Substitutions in a minibinder against a fungal NADP-dependent oxidoreductase domain-containing protein

The binder covers a surface made of several target loops and an adjoining helical patch of aromatic and leucine side chains, with charged residues around the rim. The target is a fungal NADP-dependent oxidoreductase domain-containing protein, and the binder is a 64-residue, three-helix design. All structures and binding effects here are computed; none are measured.

Target sequence: MSGAELVFGGATWTSTPPTDFEGLEKQKEGLAVITAAGIKTIDSAANYGDNEEVLGILGAAKTHAIDSKYPGGFSPKPATKEDIITTAEKGLEKSKAESFDVYYIHAPDRRVPLEVQLEAINTLYESGKIKRFGLSNFLPSEVEEVIRVAKENNWVLPSVFQGNYSAVARHAEMRLFPLLRQHGIQFYAYSPIAGGFLTKTVEELLKASGRWDPSSFLGSLYHRLYNKPSMLEGLRLWESISNDTGIPKVELAYRWIVYNSGLKREYGDKVVFGARNLQQLRETLAAIEKGPLSDKVVERIEEVWRLVEKDSPLDNYNQ

Starting binder, the initial running best: MSEEELREEFEEALKEIKEFFKKMDLSDEDKADIKEILYVQLREEYGGNEDLMEEAYNFLTNVR

Ser27Asp/Asp28Gly leaves the binder's predicted hold on the target tighter. Asp28, at the start of helix 2, touches target Thr12 and Thr19 but also sits beside a like charge, target Asp20. Glycine removes that charge, and binder Lys31 forms a salt bridge to Asp20. Loop residue 27 goes from resting on target Arg276 to merely grazing it. Relieved repulsion is a plausible cause, though neither substitution is tested alone. This becomes the running best.

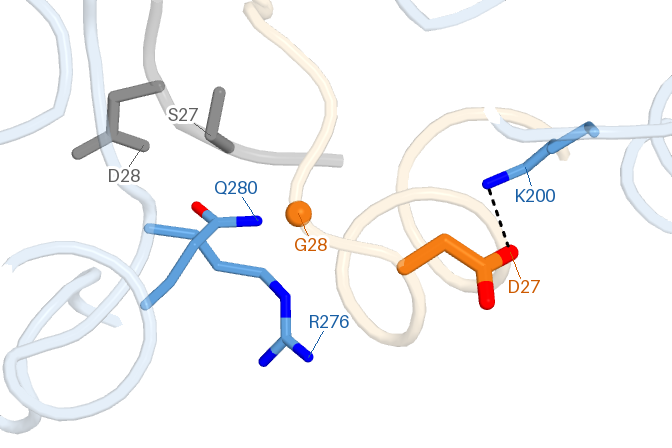
Ser27Asp/Asp28Gly near target Lys200, Arg276 and Gln280, with the old binder overlaid on the new pose, old side chains gray, new ones orange and target residues blue. These views use one predicted model apiece and draw its polar contacts as dashes; the text goes by what most predictions agree on, which may be fewer bonds.

Carrying Gln41Arg/Leu42Lys in helix 2, the binder is expected to attach about as firmly. Arg41 trades a hydrogen bond to target Arg224 for one to Gln319, while bringing its positive charge close to Arg224. Lys42 lies against target Phe217 as leucine does. The running best stays.

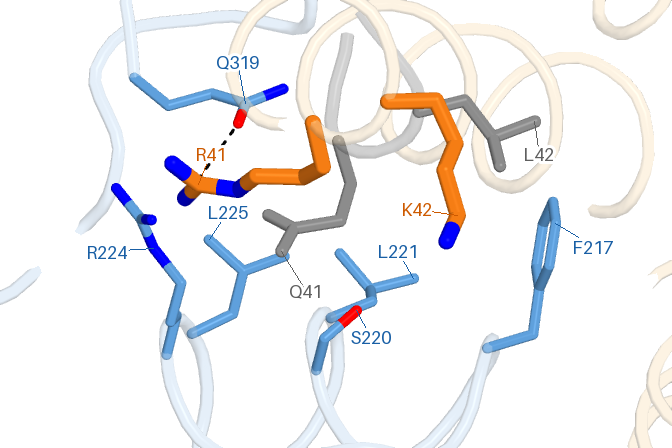
Gln41Arg/Leu42Lys with target Phe217, Arg224 and Gln319.

If Asp33Thr/Val40Tyr goes ahead, the running best is predicted to remain the better binder. In helix 2, Asp33 hydrogen-bonds to target Ser191 and Asn316, whereas threonine keeps only the Ser191 bond. Val40 nestles against target Phe74 and Tyr317, but the larger tyrosine meets Gln319 instead. Either loss could be responsible, and the pair is dropped.

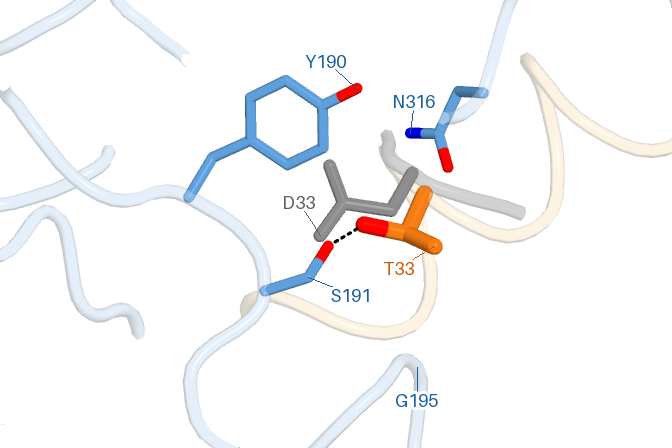
Asp33Thr with target Tyr190, Ser191, Gly195 and Asn316.

Met24Glu/Leu42Phe leaves the modelled hold about as it was. Loop residue Met24 scarcely reaches target Lys200, while glutamate makes a salt bridge with Arg211. Phe42 keeps the contact with target Phe217. An exposed ion pair competes with water, which may be why it adds little. Neither substitution is kept.

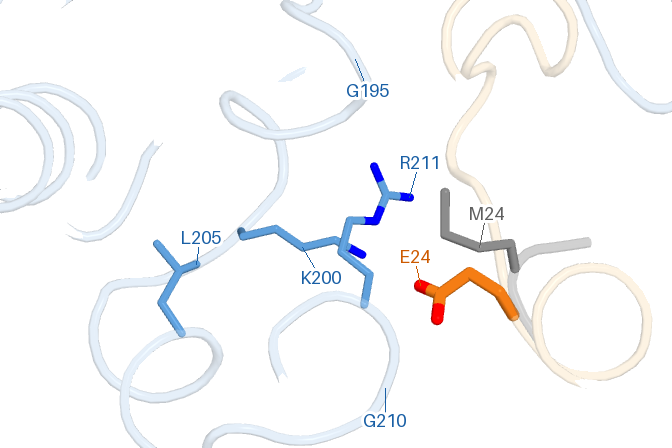
Met24Glu with target Lys200 and Arg211.

With Ile17Leu/Arg64Ile, the binder should attach with similar firmness, by prediction. Leu17 in helix 1 retains target Phe217 and adds Leu218. At the C-terminus, isoleucine gives up arginine's hydrogen bond to the backbone of target Thr16 and just brushes Pro18. The running best is unchanged.

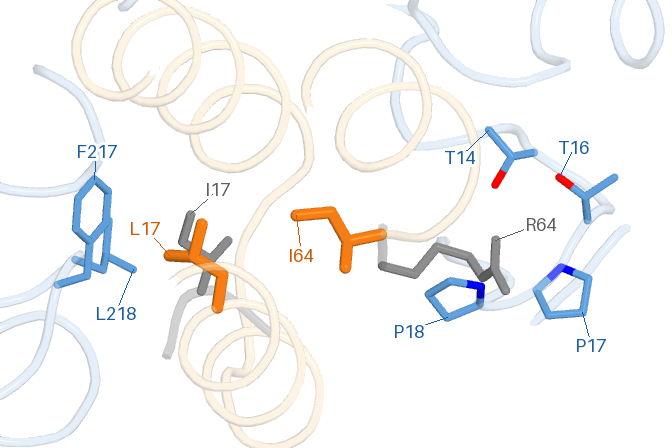
Ile17Leu/Arg64Ile with target Thr16, Pro18, Phe217 and Leu218.

If Lys23Glu/Glu29Ser goes in, the running best is predicted to be roughly matched, and it stays. Neither original residue has a steady target contact at this stage. Glu23, ending helix 1, pairs with target Arg211, and Ser29 in helix 2 grazes Ile193. Again a bridge to Arg211 comes without a net gain.

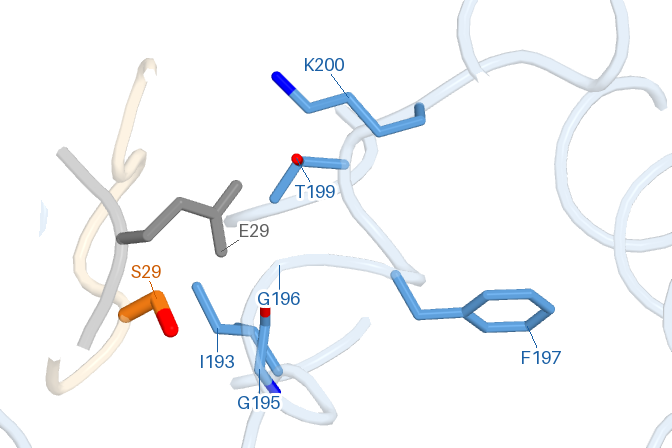
Glu29Ser near target Ile193, Gly195 and Lys200.

Ile17Leu/Leu38Trp leaves the predicted hold far looser. Leu38 in helix 2 rests on target Leu221, and tryptophan reaches Leu218 too. The pose shifts: Leu17 touches Leu218 in place of Phe217, binder Glu16 loses its bonds to the backbone of both, and binder Phe20 leaves Leu218. Since Ile17Leu was tolerated earlier, crowding by the indole is the likelier cause. The pair is discarded.

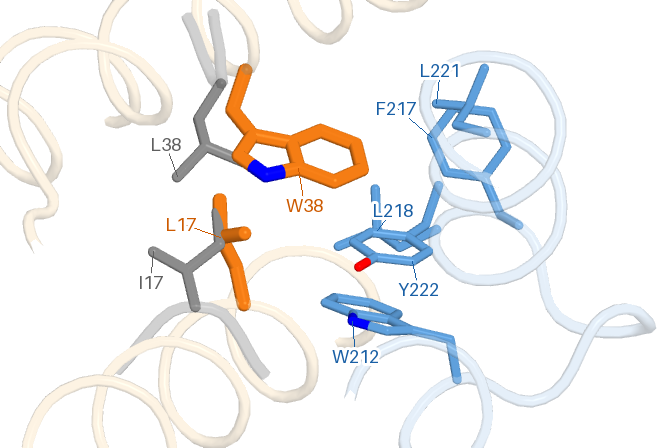
Ile17Leu/Leu38Trp with target Phe217, Leu218 and Leu221.

Carrying Asp30Gln/Ile34Trp, the binder is predicted to attach more firmly. In helix 2, Asp30 has no steady contact and Ile34 hardly reaches target Gly195. Gln30 now lies against target Ile193 and Gly195, while Trp34 meets Tyr222, Leu225 and Tyr226 and hydrogen-bonds to the Gly195 backbone. An indole offers both a broad nonpolar face and an NH donor, so it probably suits this underfilled spot, though the credit belongs to the pair. This is the new running best.

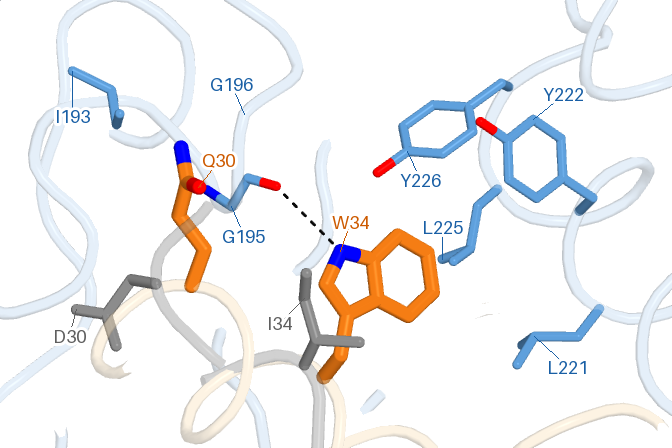
Asp30Gln/Ile34Trp with target Ile193, Gly195, Tyr222, Leu225 and Tyr226.

If Glu16Val/Glu36Arg goes ahead, the running best is expected to be about equalled. Val16 in helix 1 swaps hydrogen bonds to target Ser216 and the Leu218 backbone for purely nonpolar contact with Trp212 and Leu218. In helix 2, Glu36 bonds to target His106 and Asn316; arginine bonds to Tyr48 and Asn316, still touching Phe74. The site seems to accept either charge. Neither substitution is kept.

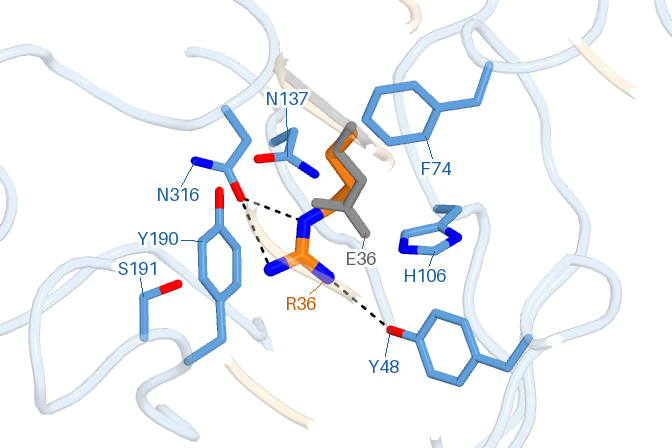
Glu36Arg with target Tyr48, Phe74, His106 and Asn316.

Glu16Asn/Glu36Asp leaves the computed hold essentially unchanged. Asn16 only skims the target residues that glutamate bonds to. The shorter Asp36 loses target Asn316 but keeps His106 and Phe74 and adds a bond to Asn47, perhaps in compensation. The running best stays.

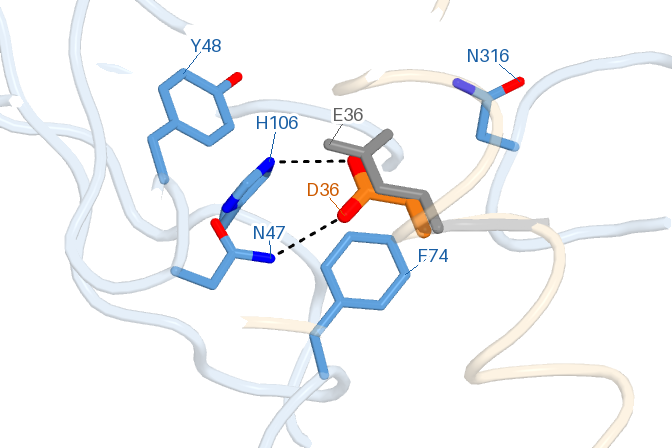
Glu36Asp with target Asn47, Phe74, His106 and Asn316.

With Asp33Asn/Val40Asn, predicted attachment is about equally firm, and the running best stands. Asn33 loses the bond to target Ser191 but keeps Asn316. Asn40 stays against target Tyr317 and bonds to its backbone. Both contacts were lost with Asp33Thr/Val40Tyr, suggesting that at least one matters.

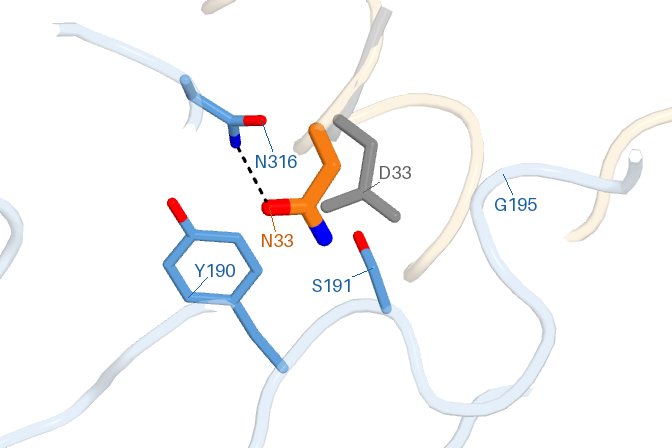
Asp33Asn with target Tyr190, Ser191 and Asn316.

If Gln30Leu/Ile37Phe goes in, the running best is predicted to remain the stronger binder. Leu30 loses glutamine's contacts with target Ile193 and Gly195. Phe37, midway along helix 2, keeps target Leu221 but exchanges Asn316 for Leu225, which binder Trp34 already covers. The lost contacts or the extra bulk could explain it. The pair is dropped.

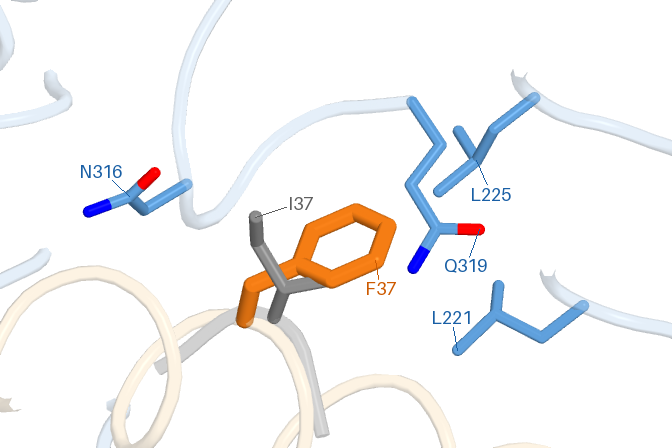
Ile37Phe with target Leu221, Leu225 and Asn316.

Glu16Leu/Glu54Ile leaves the modelled hold much as it was. Leu16 touches target Leu218 without glutamate's hydrogen bonds. In helix 3, Ile54 replaces a salt bridge to target Lys77 with packing against Pro76 and Lys77. Nonpolar contact apparently serves about as well, but the running best stays.

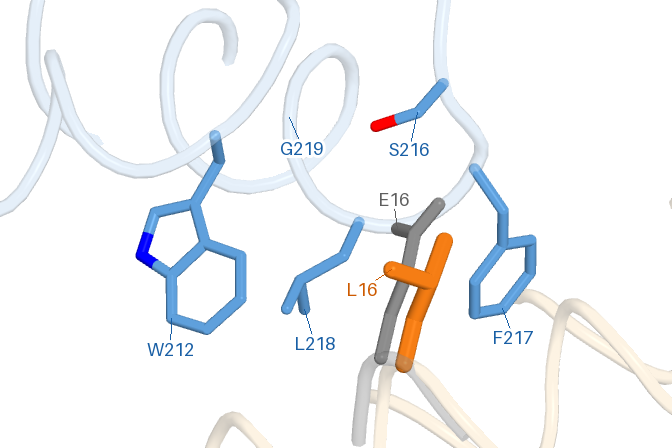
Glu16Leu with target Ser216, Phe217 and Leu218.

Carrying Gln41Lys/Arg64Lys, the binder is expected to attach with comparable firmness. Lys41 still lies on target Phe217 and Leu221, bonding to Ser220 instead of Arg224. Lys64 loses target Thr14 but retains Thr16 and Pro18. These long polar side chains seem interchangeable here, and neither substitution is kept.

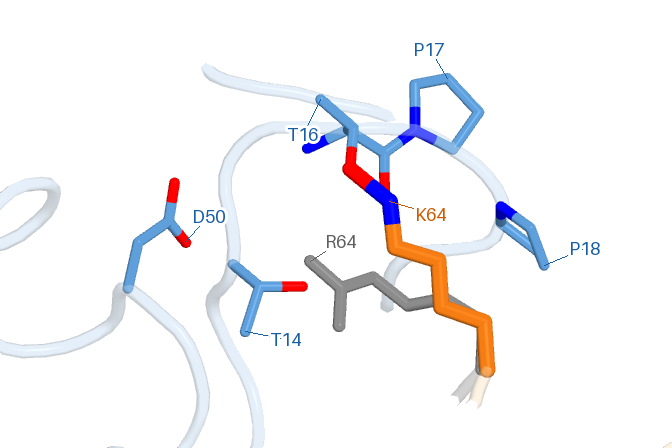
Arg64Lys with target Thr14, Thr16 and Pro18.

If Glu29Thr/Leu42Asn goes ahead, the running best is predicted to be by far the better binder. Glu29 by now touches target Gly9, Thr12 and Gly274 and bonds to the Ala11 backbone, while Leu42 rests on Phe217. The variant cannot be placed reliably, so contacts cannot explain the result. Both new residues favor helices poorly, which might matter; the earlier tolerance of Ser29 came before Glu29 had these contacts. The pair is discarded.

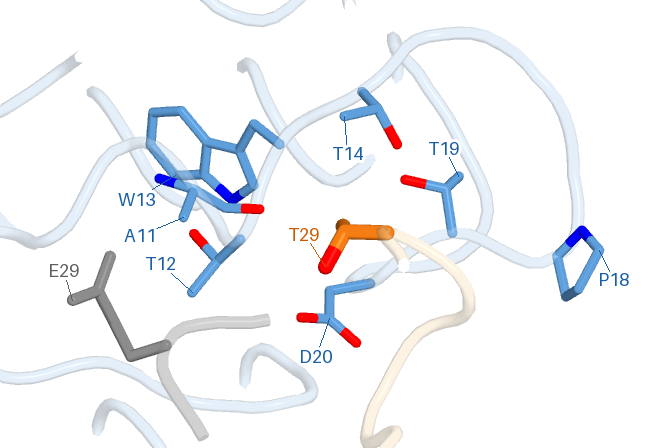
Glu29Thr, overlaid on the earlier design's pose, near target Ala11, Thr12 and Asp20.

Tyr57Ala/Arg64Thr leaves the predicted hold about the same. Tyr57 in helix 3 spreads over target Asn47, Pro71, Phe74, Ser75 and Pro76, while alanine keeps only Pro76. Thr64 loses the bonds to target Thr14 and Thr16. The contacts don't explain why this costs so little, and the running best stays.

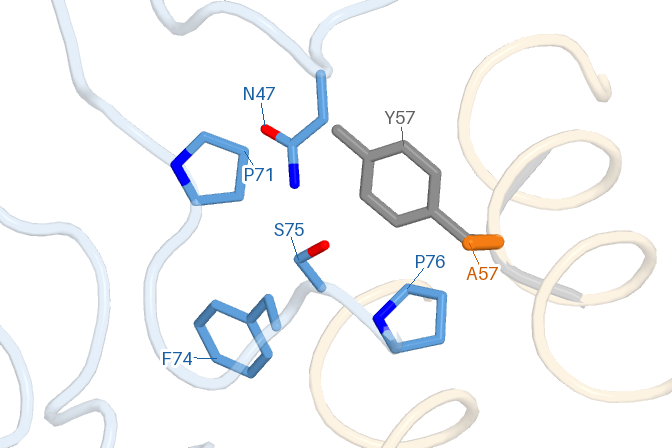
Tyr57Ala with target Asn47, Pro71, Phe74, Ser75 and Pro76.

The best design overall carries Ser27Asp/Asp28Gly/Asp30Gln/Ile34Trp and is predicted to bind far better than the start, with a confidently modelled interface.

Final binder: MSEEELREEFEEALKEIKEFFKKMDLDGEQKADWKEILYVQLREEYGGNEDLMEEAYNFLTNVR

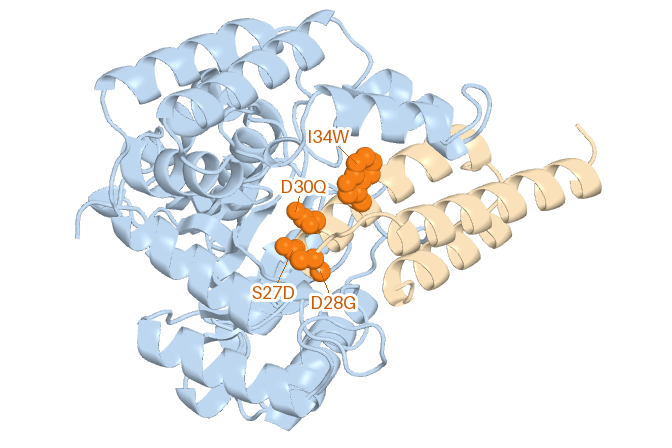
The whole final complex, with the target pale blue, the binder pale orange and side chains that differ from the start as orange spheres.

The predictions favor an interface carried by helix 2, with binder Ala13, Ile17 and Phe20 in helix 1 covering the target patch around Phe217 and Leu218. They favor tryptophan at binder position 34 against target Tyr222, Leu225 and Tyr226, together with glutamine at 30, and glycine at 28 beside target Asp20, together with aspartate at 27. Position 33 appears to suit a small polar residue that reaches target Asn316, position 40 a compact one against Tyr317, and positions 37 and 38 medium aliphatic side chains. Glu29 is best retained, along with a residue at 42 that can cover target Phe217. Binder positions 16, 36, 41, 54, 57 and 64 look permissive, and extra salt bridges to target Arg211 show no gain. With the caution that every substitution came in a pair, the predictions argue against an acid at 28, bulky aromatics at 37, 38 or 40, and threonine at 29 combined with asparagine at 42.